# Designing a helical minibinder against ribosomal protein uL29

The target was uL29, a protein of the large ribosomal subunit, from Chloroflexota. Its binding site was a helical surface that began with an acidic stretch and continued into a more hydrophobic patch flanked by arginines. The binder was a 79-residue miniprotein that laid two helices along this surface.

Target sequence: MKTEEIRKLTIDKIEEEIEDAREKLMRMRFQIATGELKDQNLPRTTRREIARLLTVLREKRAEPKTEGEA

Starting binder: SEEEEEEERERRRSSRRLRALLQGFQDLLRSVKAKLEEVADDPDNEEQRRELAALYRELRAQIRYLARRARRRRRRESS

Folding the sequences together gives this model.
């Protein structure tokens, strides 16, 4: 998901996406540790997604509610 | 009233989703613990045990965080 698409989501929705991605990441780490998943680069992709989600979340929480102000 | 019912419906969905996510983390924690016990006495799997132990600790922390969130939401809904 691109950063611009994430910015269209509400804070609550972004938080849900983060928790879904964290669960997926931890499941991948288990699968790699047990040998069920061989592609050790898959967790990196999910970590980058979490980082993008967190970046936008922080931006939204820091924004004043004065979008209409010029 | 239709708007109030819609908001209540969305809150219930959000609470159910949080509980389902929590269950998913708990199921994974169970699997990690079982694997740790399975390989506990194998000296050749030290790197595997180290990663599984780290994952176990991180899962416990995440479960505690989500359980606190779920309790706060249930108190608002159930009271």

All structures and outcomes here were computed, with each effect judged from a predicted interface and none measured. Every design was compared with the parent sequence, meaning the best one up to that point, and all edits were made in the binder.

## Both helices along the site

The first design combined R17->Q, L28->A and E58->K. On helix 1, R17 had formed salt bridges with target E16 and D20, and L28 had rested against target M26, R27 and F30. On helix 2, E58 had paired with target R29. This design underperformed badly in silico, and the edits were dropped. The binder could no longer be placed reliably on the target. Removing a favorable charge, shrinking a hydrophobic side chain and putting lysine opposite arginine could each have contributed.

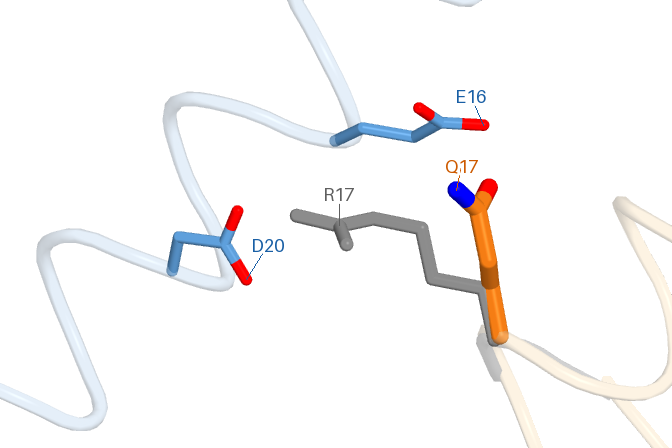
R17->Q near target E16 and D20, with the variant overlaid on the earlier pose, the old side chain gray, the new one orange and target residues blue. Each close-up shows one of several predicted models, with close polar atoms joined by dashes; some don't hold up in repeat predictions, and the text doesn't count them.

L55->Y and Q62->R both altered helix 2, where L55 had sat against target M26, R29 and F30 and Q62 had hydrogen-bonded to target E19. The pair was predicted to weaken binding greatly and was not kept. Y55 retained R29 and F30 but lost M26, R62 only grazed target R22, and binder F25 came away from R22. The tyrosine may have been too bulky for the leucine's place, although the lost hydrogen bond could also have mattered.

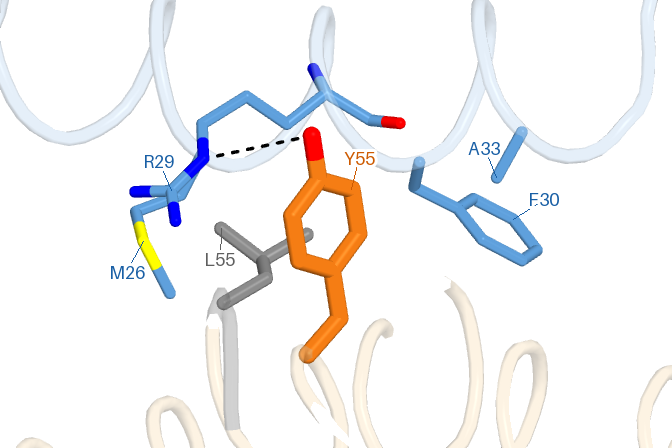
L55->Y with target M26, R29, F30 and A33.

## Helix 1 and the acidic stretch

L21->I changed the branching of a helix 1 side chain that had leaned on target E19. It outperformed the parent sequence in silico and was carried forward. I21 touched both E19 and D20 of the target. Nearby, binder S14 gained a hydrogen bond to target E16, R17 a salt bridge to target E17, and R73 a contact with target D12. Branching closer to the backbone probably let the binder settle more closely along the acidic stretch.

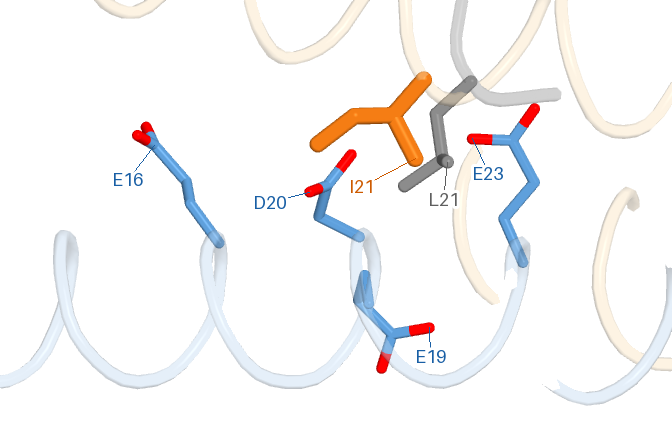
L21->I among target E16, E19, D20 and E23.

Next came R17->M with S31->L. R17 was now paired with target E17 and D20, while S31 lay against target F30. Predicted binding was essentially unchanged, so the parent sequence stayed. M17 lay against target E16, L31 still touched F30, and binder R73 lost its hold on target D12. The salt bridges of R17 seemed dispensable, unless the leucine was compensating for them.

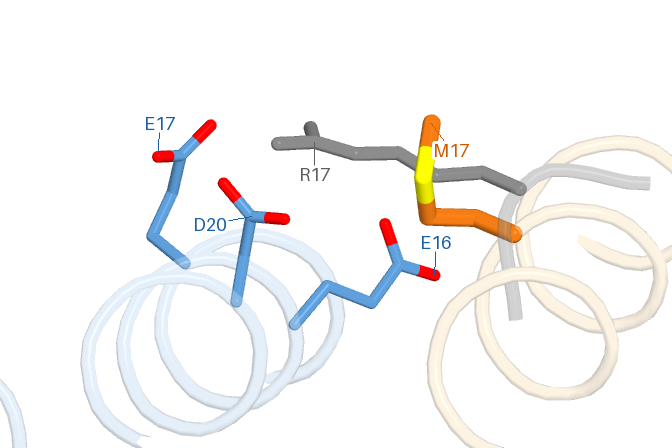
R17->M beside target E16, E17 and D20.

## Around target M26, E19 and F30

L28->N and L66->N each exchanged a leucine for a polar amide. L28 had contacted target M26, R27 and F30, and L66 had contacted target E19. Together they were predicted to strengthen binding, and both entered the parent sequence. N28 hydrogen-bonded to the backbone of M26, while N66 stayed against E19 and added a hydrogen bond to it. Binder Y65 also reached E19, though the backbone of binder G24 lost a hydrogen bond to target R27. An amide plausibly suited a glutamate neighbor better than leucine had, but neither edit was tested alone.

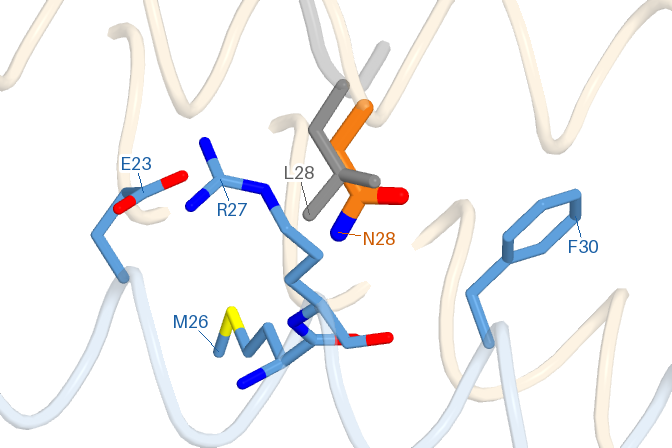
L28->N with target E23, M26, R27 and F30.

K35->T, R69->H and R73->N removed basic residues at both ends of the interface. K35 had lain across target F30 and T34, while R69 and R73, late in helix 2, had formed salt bridges with target E15 and E16, respectively. In silico, the design performed about as well as the parent sequence and was not adopted. T35 kept only F30, H69 had no stable partner, and N73 merely brushed target D12 and E15. The contacts did not explain why these losses cost so little.

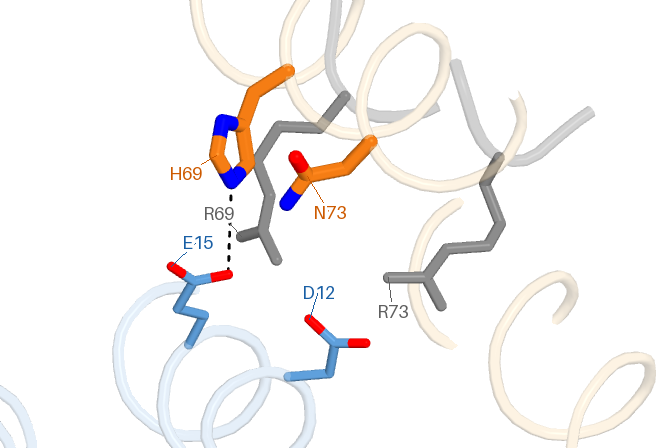
R73->N and R69->H near target D12 and E15, with the old binder overlaid on the new pose.

The following design carried F25->Y, Q48->M and Y65->W. F25 had nestled against target R22, E23 and M26, Q48 had hydrogen-bonded to the backbone of target A33, and Y65 had touched target E19. The prediction showed no real change in binding, and the edits were set aside. Y25 lost R22 but hydrogen-bonded to E19 and the backbone of E23. M48 met target T34, W65 made no lasting contact, and binder R69 switched its salt bridge from target E15 to E19. Gains and losses may have roughly cancelled.

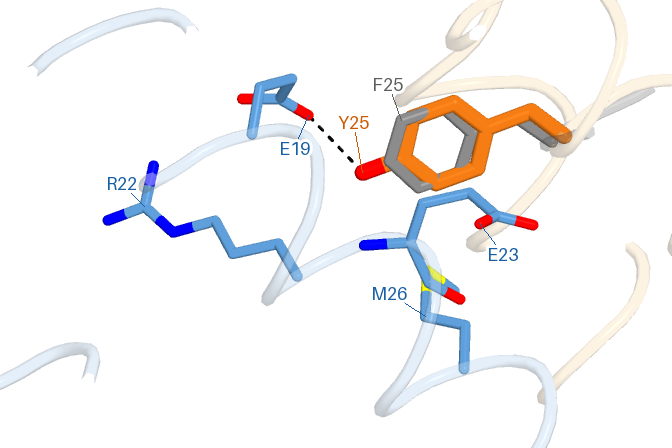
F25->Y among target E19, R22, E23 and M26.

## The ends of the helices and target D12 and E15

E8->R, S31->A and R69->Y were tried together. E8, early in helix 1, had no regular target partner, S31 touched target F30, and R69 lay against target E15 in a salt bridge. This combination outperformed the parent sequence in silico and replaced it. R8 stayed off the target, A31 kept F30, and Y69 both rested on E15 and hydrogen-bonded to it. Binder E58 gained contact with target M26, while binder E77 came close to the like-charged target D12. The tyrosine's fit, alanine's preference for helices and a more positive charge facing an acidic site were all possible contributors.

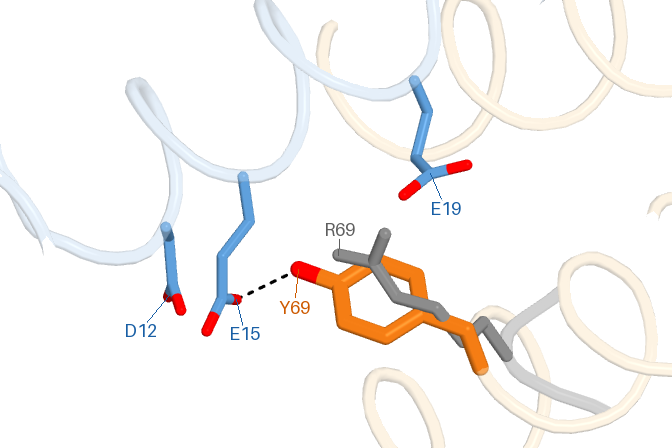
R69->Y with target D12, E15 and E19.

A54->E, L59->V and R73->L all fell on helix 2. A54 had made no consistent contact, L59 had pressed on target M26, and R73 had formed salt bridges with target D12 and E16. Binding was predicted to weaken, so the parent sequence was retained. E54 only skimmed target R29, V59 still touched M26, and L73 left the target. Binder Q62 gained a hydrogen bond to target E19, but N28 and N66 both lost theirs. The smaller valine may have shifted the central packing, and since R73 had been replaced earlier without penalty, its loss was not a sure explanation.

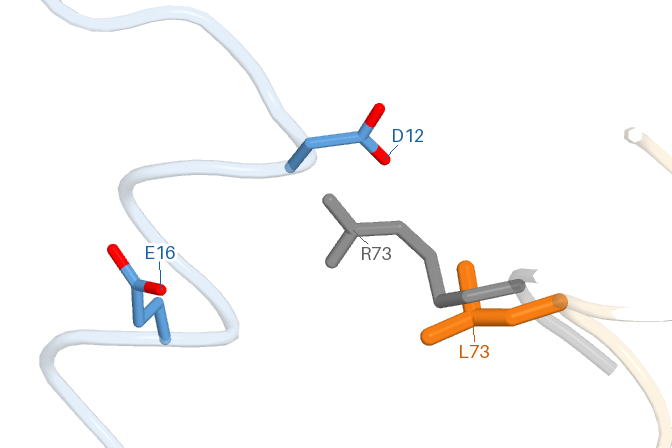
R73->L near target D12 and E16.

D27->S and E77->A removed acidic side chains. Binder D27 had no persistent contact, and E77 sat near target D12. The design neither outperformed nor underperformed in silico and was not kept. S27 lightly touched target R27, A77 was clear of the target, and the G24 backbone regained its hydrogen bond to target R27. Any repulsion between E77 and D12 was apparently mild.

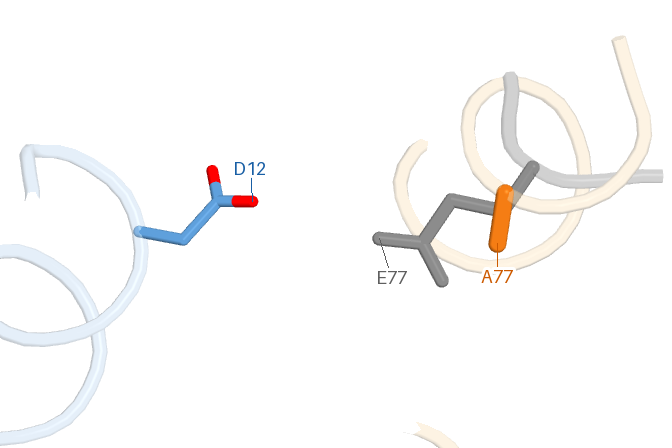
E77->A near target D12.

E77->K on its own reversed the charge beside target D12. Predicted binding again held level, leaving the parent sequence in place. K77 found no stable partner, and binder E58 lost contact with target M26. Lying so near the binder's C terminus, this position was probably too exposed or mobile to matter.

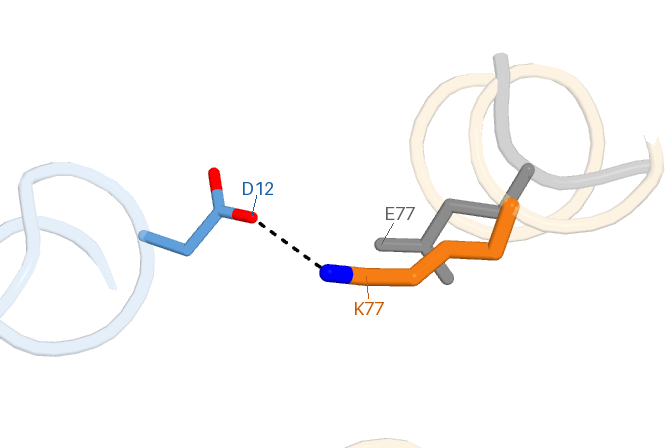
E77->K near target D12.

## The middle of the site and the connecting loop

L59->I changed the shape of a side chain resting on target M26. It matched the parent sequence in silico and was not carried forward. I59 kept the M26 contact, although neighboring E58 lost its own. An aliphatic residue of the same size seemed to serve equally well here.

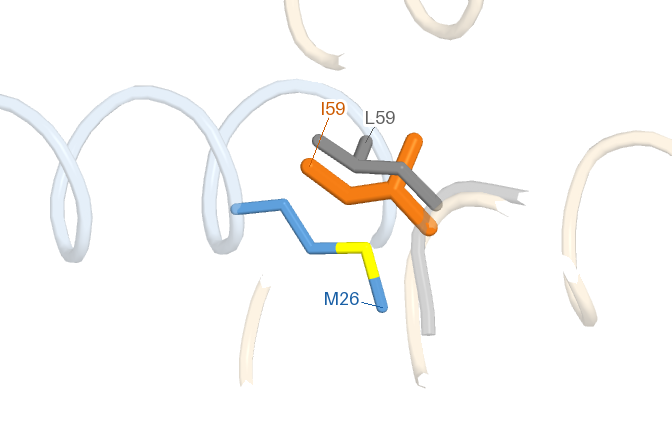
L59->I against target M26.

N45->H lay in the loop between the binder's helices, where N45 had no regular contact with the target. No appreciable effect on binding was predicted, and the parent sequence stood. H45 also stayed away from the target, which probably explained the indifference.

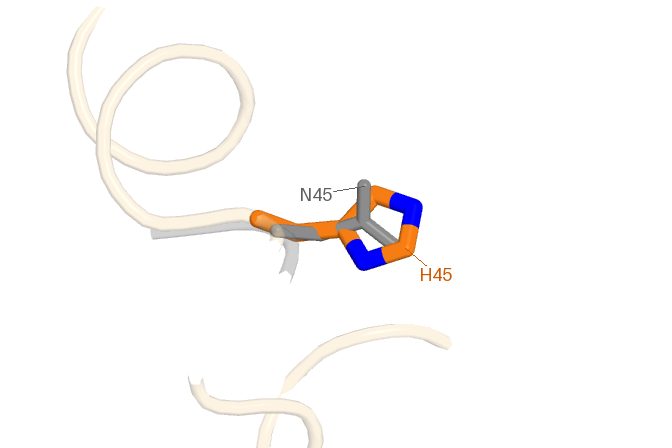
N45->H, with no target residue close enough to be drawn.

R17->M then returned as a single edit, replacing an arginine that formed salt bridges with target E16, E17 and D20. In silico it came out even with the parent sequence and was not adopted. M17 lay against E16 and D20, and binder E10 lost its salt bridge with target K13. This supported the idea that a long side chain covering these residues could do the job without a charge.

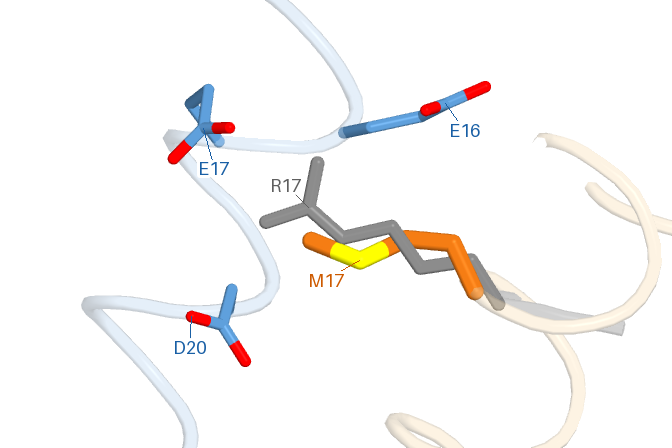
R17->M with target E16, E17 and D20.

N28->D was paired with E51->D. N28 had hydrogen-bonded to the backbone of target M26, and E51, on helix 2, had formed a salt bridge with target R29. Predicted binding scarcely moved, and neither edit was kept. D28 touched target R27 but sat near the like-charged E23, the shorter D51 no longer reached the target, and binder Q62 lost contact with M26. Neither original interaction appeared essential, perhaps in part because binder E58 still paired with R29.

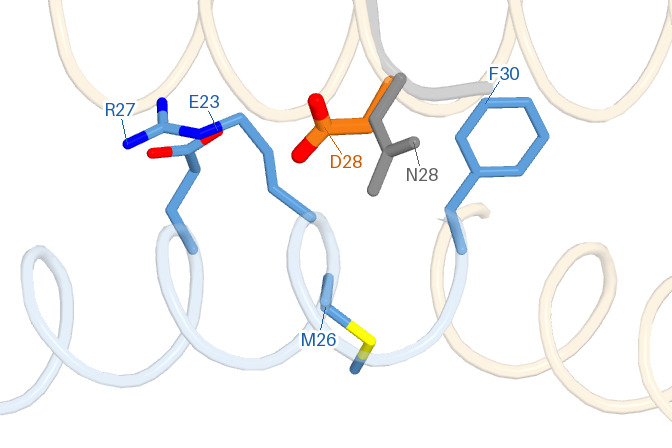
N28->D among target E23, M26, R27 and F30.

## The hydrophobic patch and its flanks

Another design brought together F25->Y, L59->M and R73->H. F25 had contacted target R22, E23 and M26, L59 had shared M26, and R73 had paired with target D12 and E16. A large loss of binding strength was predicted, and the edits were discarded. Y25 gave up R22 and hydrogen-bonded to the backbone of E23, M59 stayed on M26, and H73 disengaged. Binder N28 moved its hydrogen bond from M26 to E23, while N66 and Y69 lost their packing against target E19 and E15. Y25 had been tolerated in other company, so altering two neighbors of M26 at once may have unseated helix 2, possibly compounded by the loss of R73.

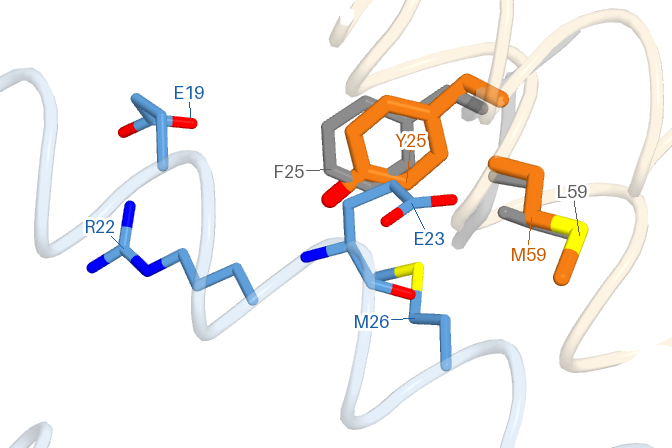
F25->Y and L59->M with target E19, R22, E23 and M26.

K35->F, E51->Q and Y69->H spanned the interface. K35 had lain on target F30 and T34, E51 had paired with target R29, and Y69 had rested on and hydrogen-bonded to target E15. The design underperformed in silico, and the parent sequence remained. F35 kept the lysine's partners, Q51 only brushed target A33, and H69 preserved the hydrogen bond without the packing. Binder Y65 and N66 also lost their packing on target E19, despite new polar contacts from R73. A looser fit along helix 2 was a plausible cause, though no single edit could be blamed.

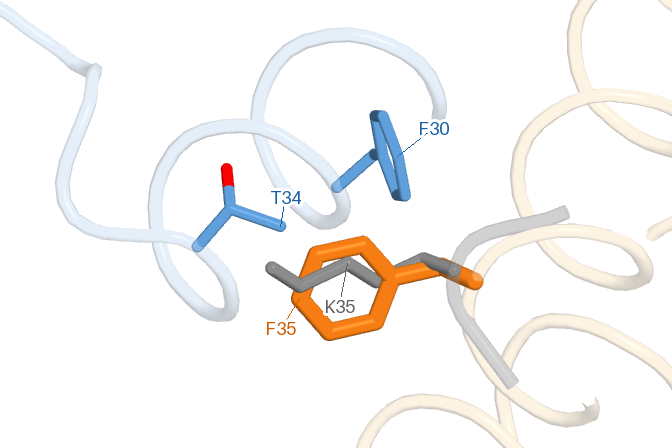
K35->F against target F30 and T34.

L55->E put a carboxylate in place of the leucine lying against target M26, R29 and F30. This single edit was predicted to weaken binding severely and was not kept. No reliable bound arrangement emerged. Although R29 offered a possible salt bridge, burying a charge beside methionine and phenylalanine probably cost far more than it could return.

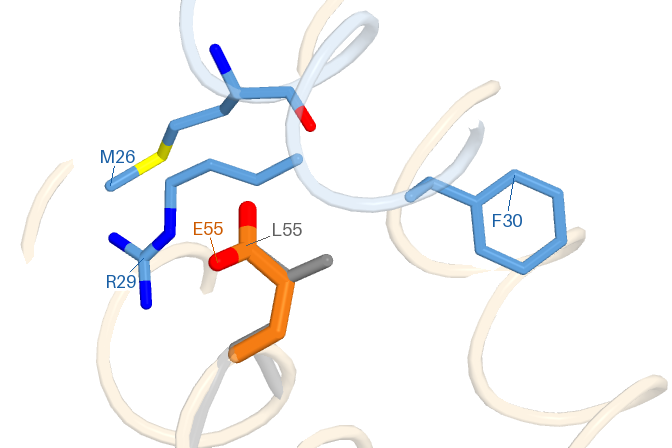
L55->E near target M26, R29 and F30, with the variant overlaid on the earlier pose.

## What the target wants from a binder

The best design carried E8->R, L21->I, L28->N, S31->A, L66->N and R69->Y. It far outperformed the starting binder in silico, and its interface was predicted with confidence.

Final binder: SEEEEEERRERRRSSRRLRAILQGFQDNLRAVKAKLEEVADDPDNEEQRRELAALYRELRAQIRYNARYARRRRRRESS

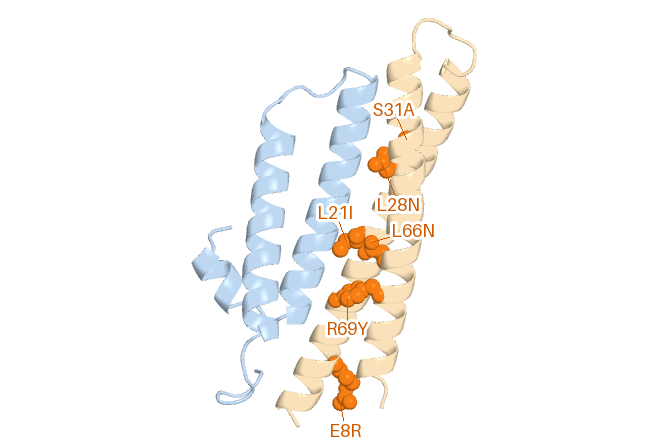
The final complex, with the target pale blue, the binder pale orange and the side chains that differ from the start as orange spheres.

The predictions favored a hydrophobic center over target M26 and F30, supplied by binder F25, V32, L52, L55 and L59. Leucine at 55 had the clearest support, as glutamate alone was highly damaging and tyrosine appeared in another large loss. Position 59 accepted leucine or isoleucine, whereas valine and methionine occurred only in weaker combinations. V32 and L52 were never varied.

Along the acidic stretch, the predictions favored close fit and neutral hydrogen-bonding groups. Isoleucine at binder position 21 was the only edit shown to help by itself. N66 against target E19 and Y69 against target E15 arrived in improved combinations, as did N28 and A31 nearer the hydrophobic patch. Binder position 17 accepted arginine or methionine, and positions 45 and 77 were indifferent to the edits tried.

On this computed evidence, a designer should avoid charge or extra bulk at binder position 55 and be wary of changing several neighbors of target M26 together. Keeping E58 opposite target R29 and R73 opposite target D12 would also be prudent, though neither was tested in isolation.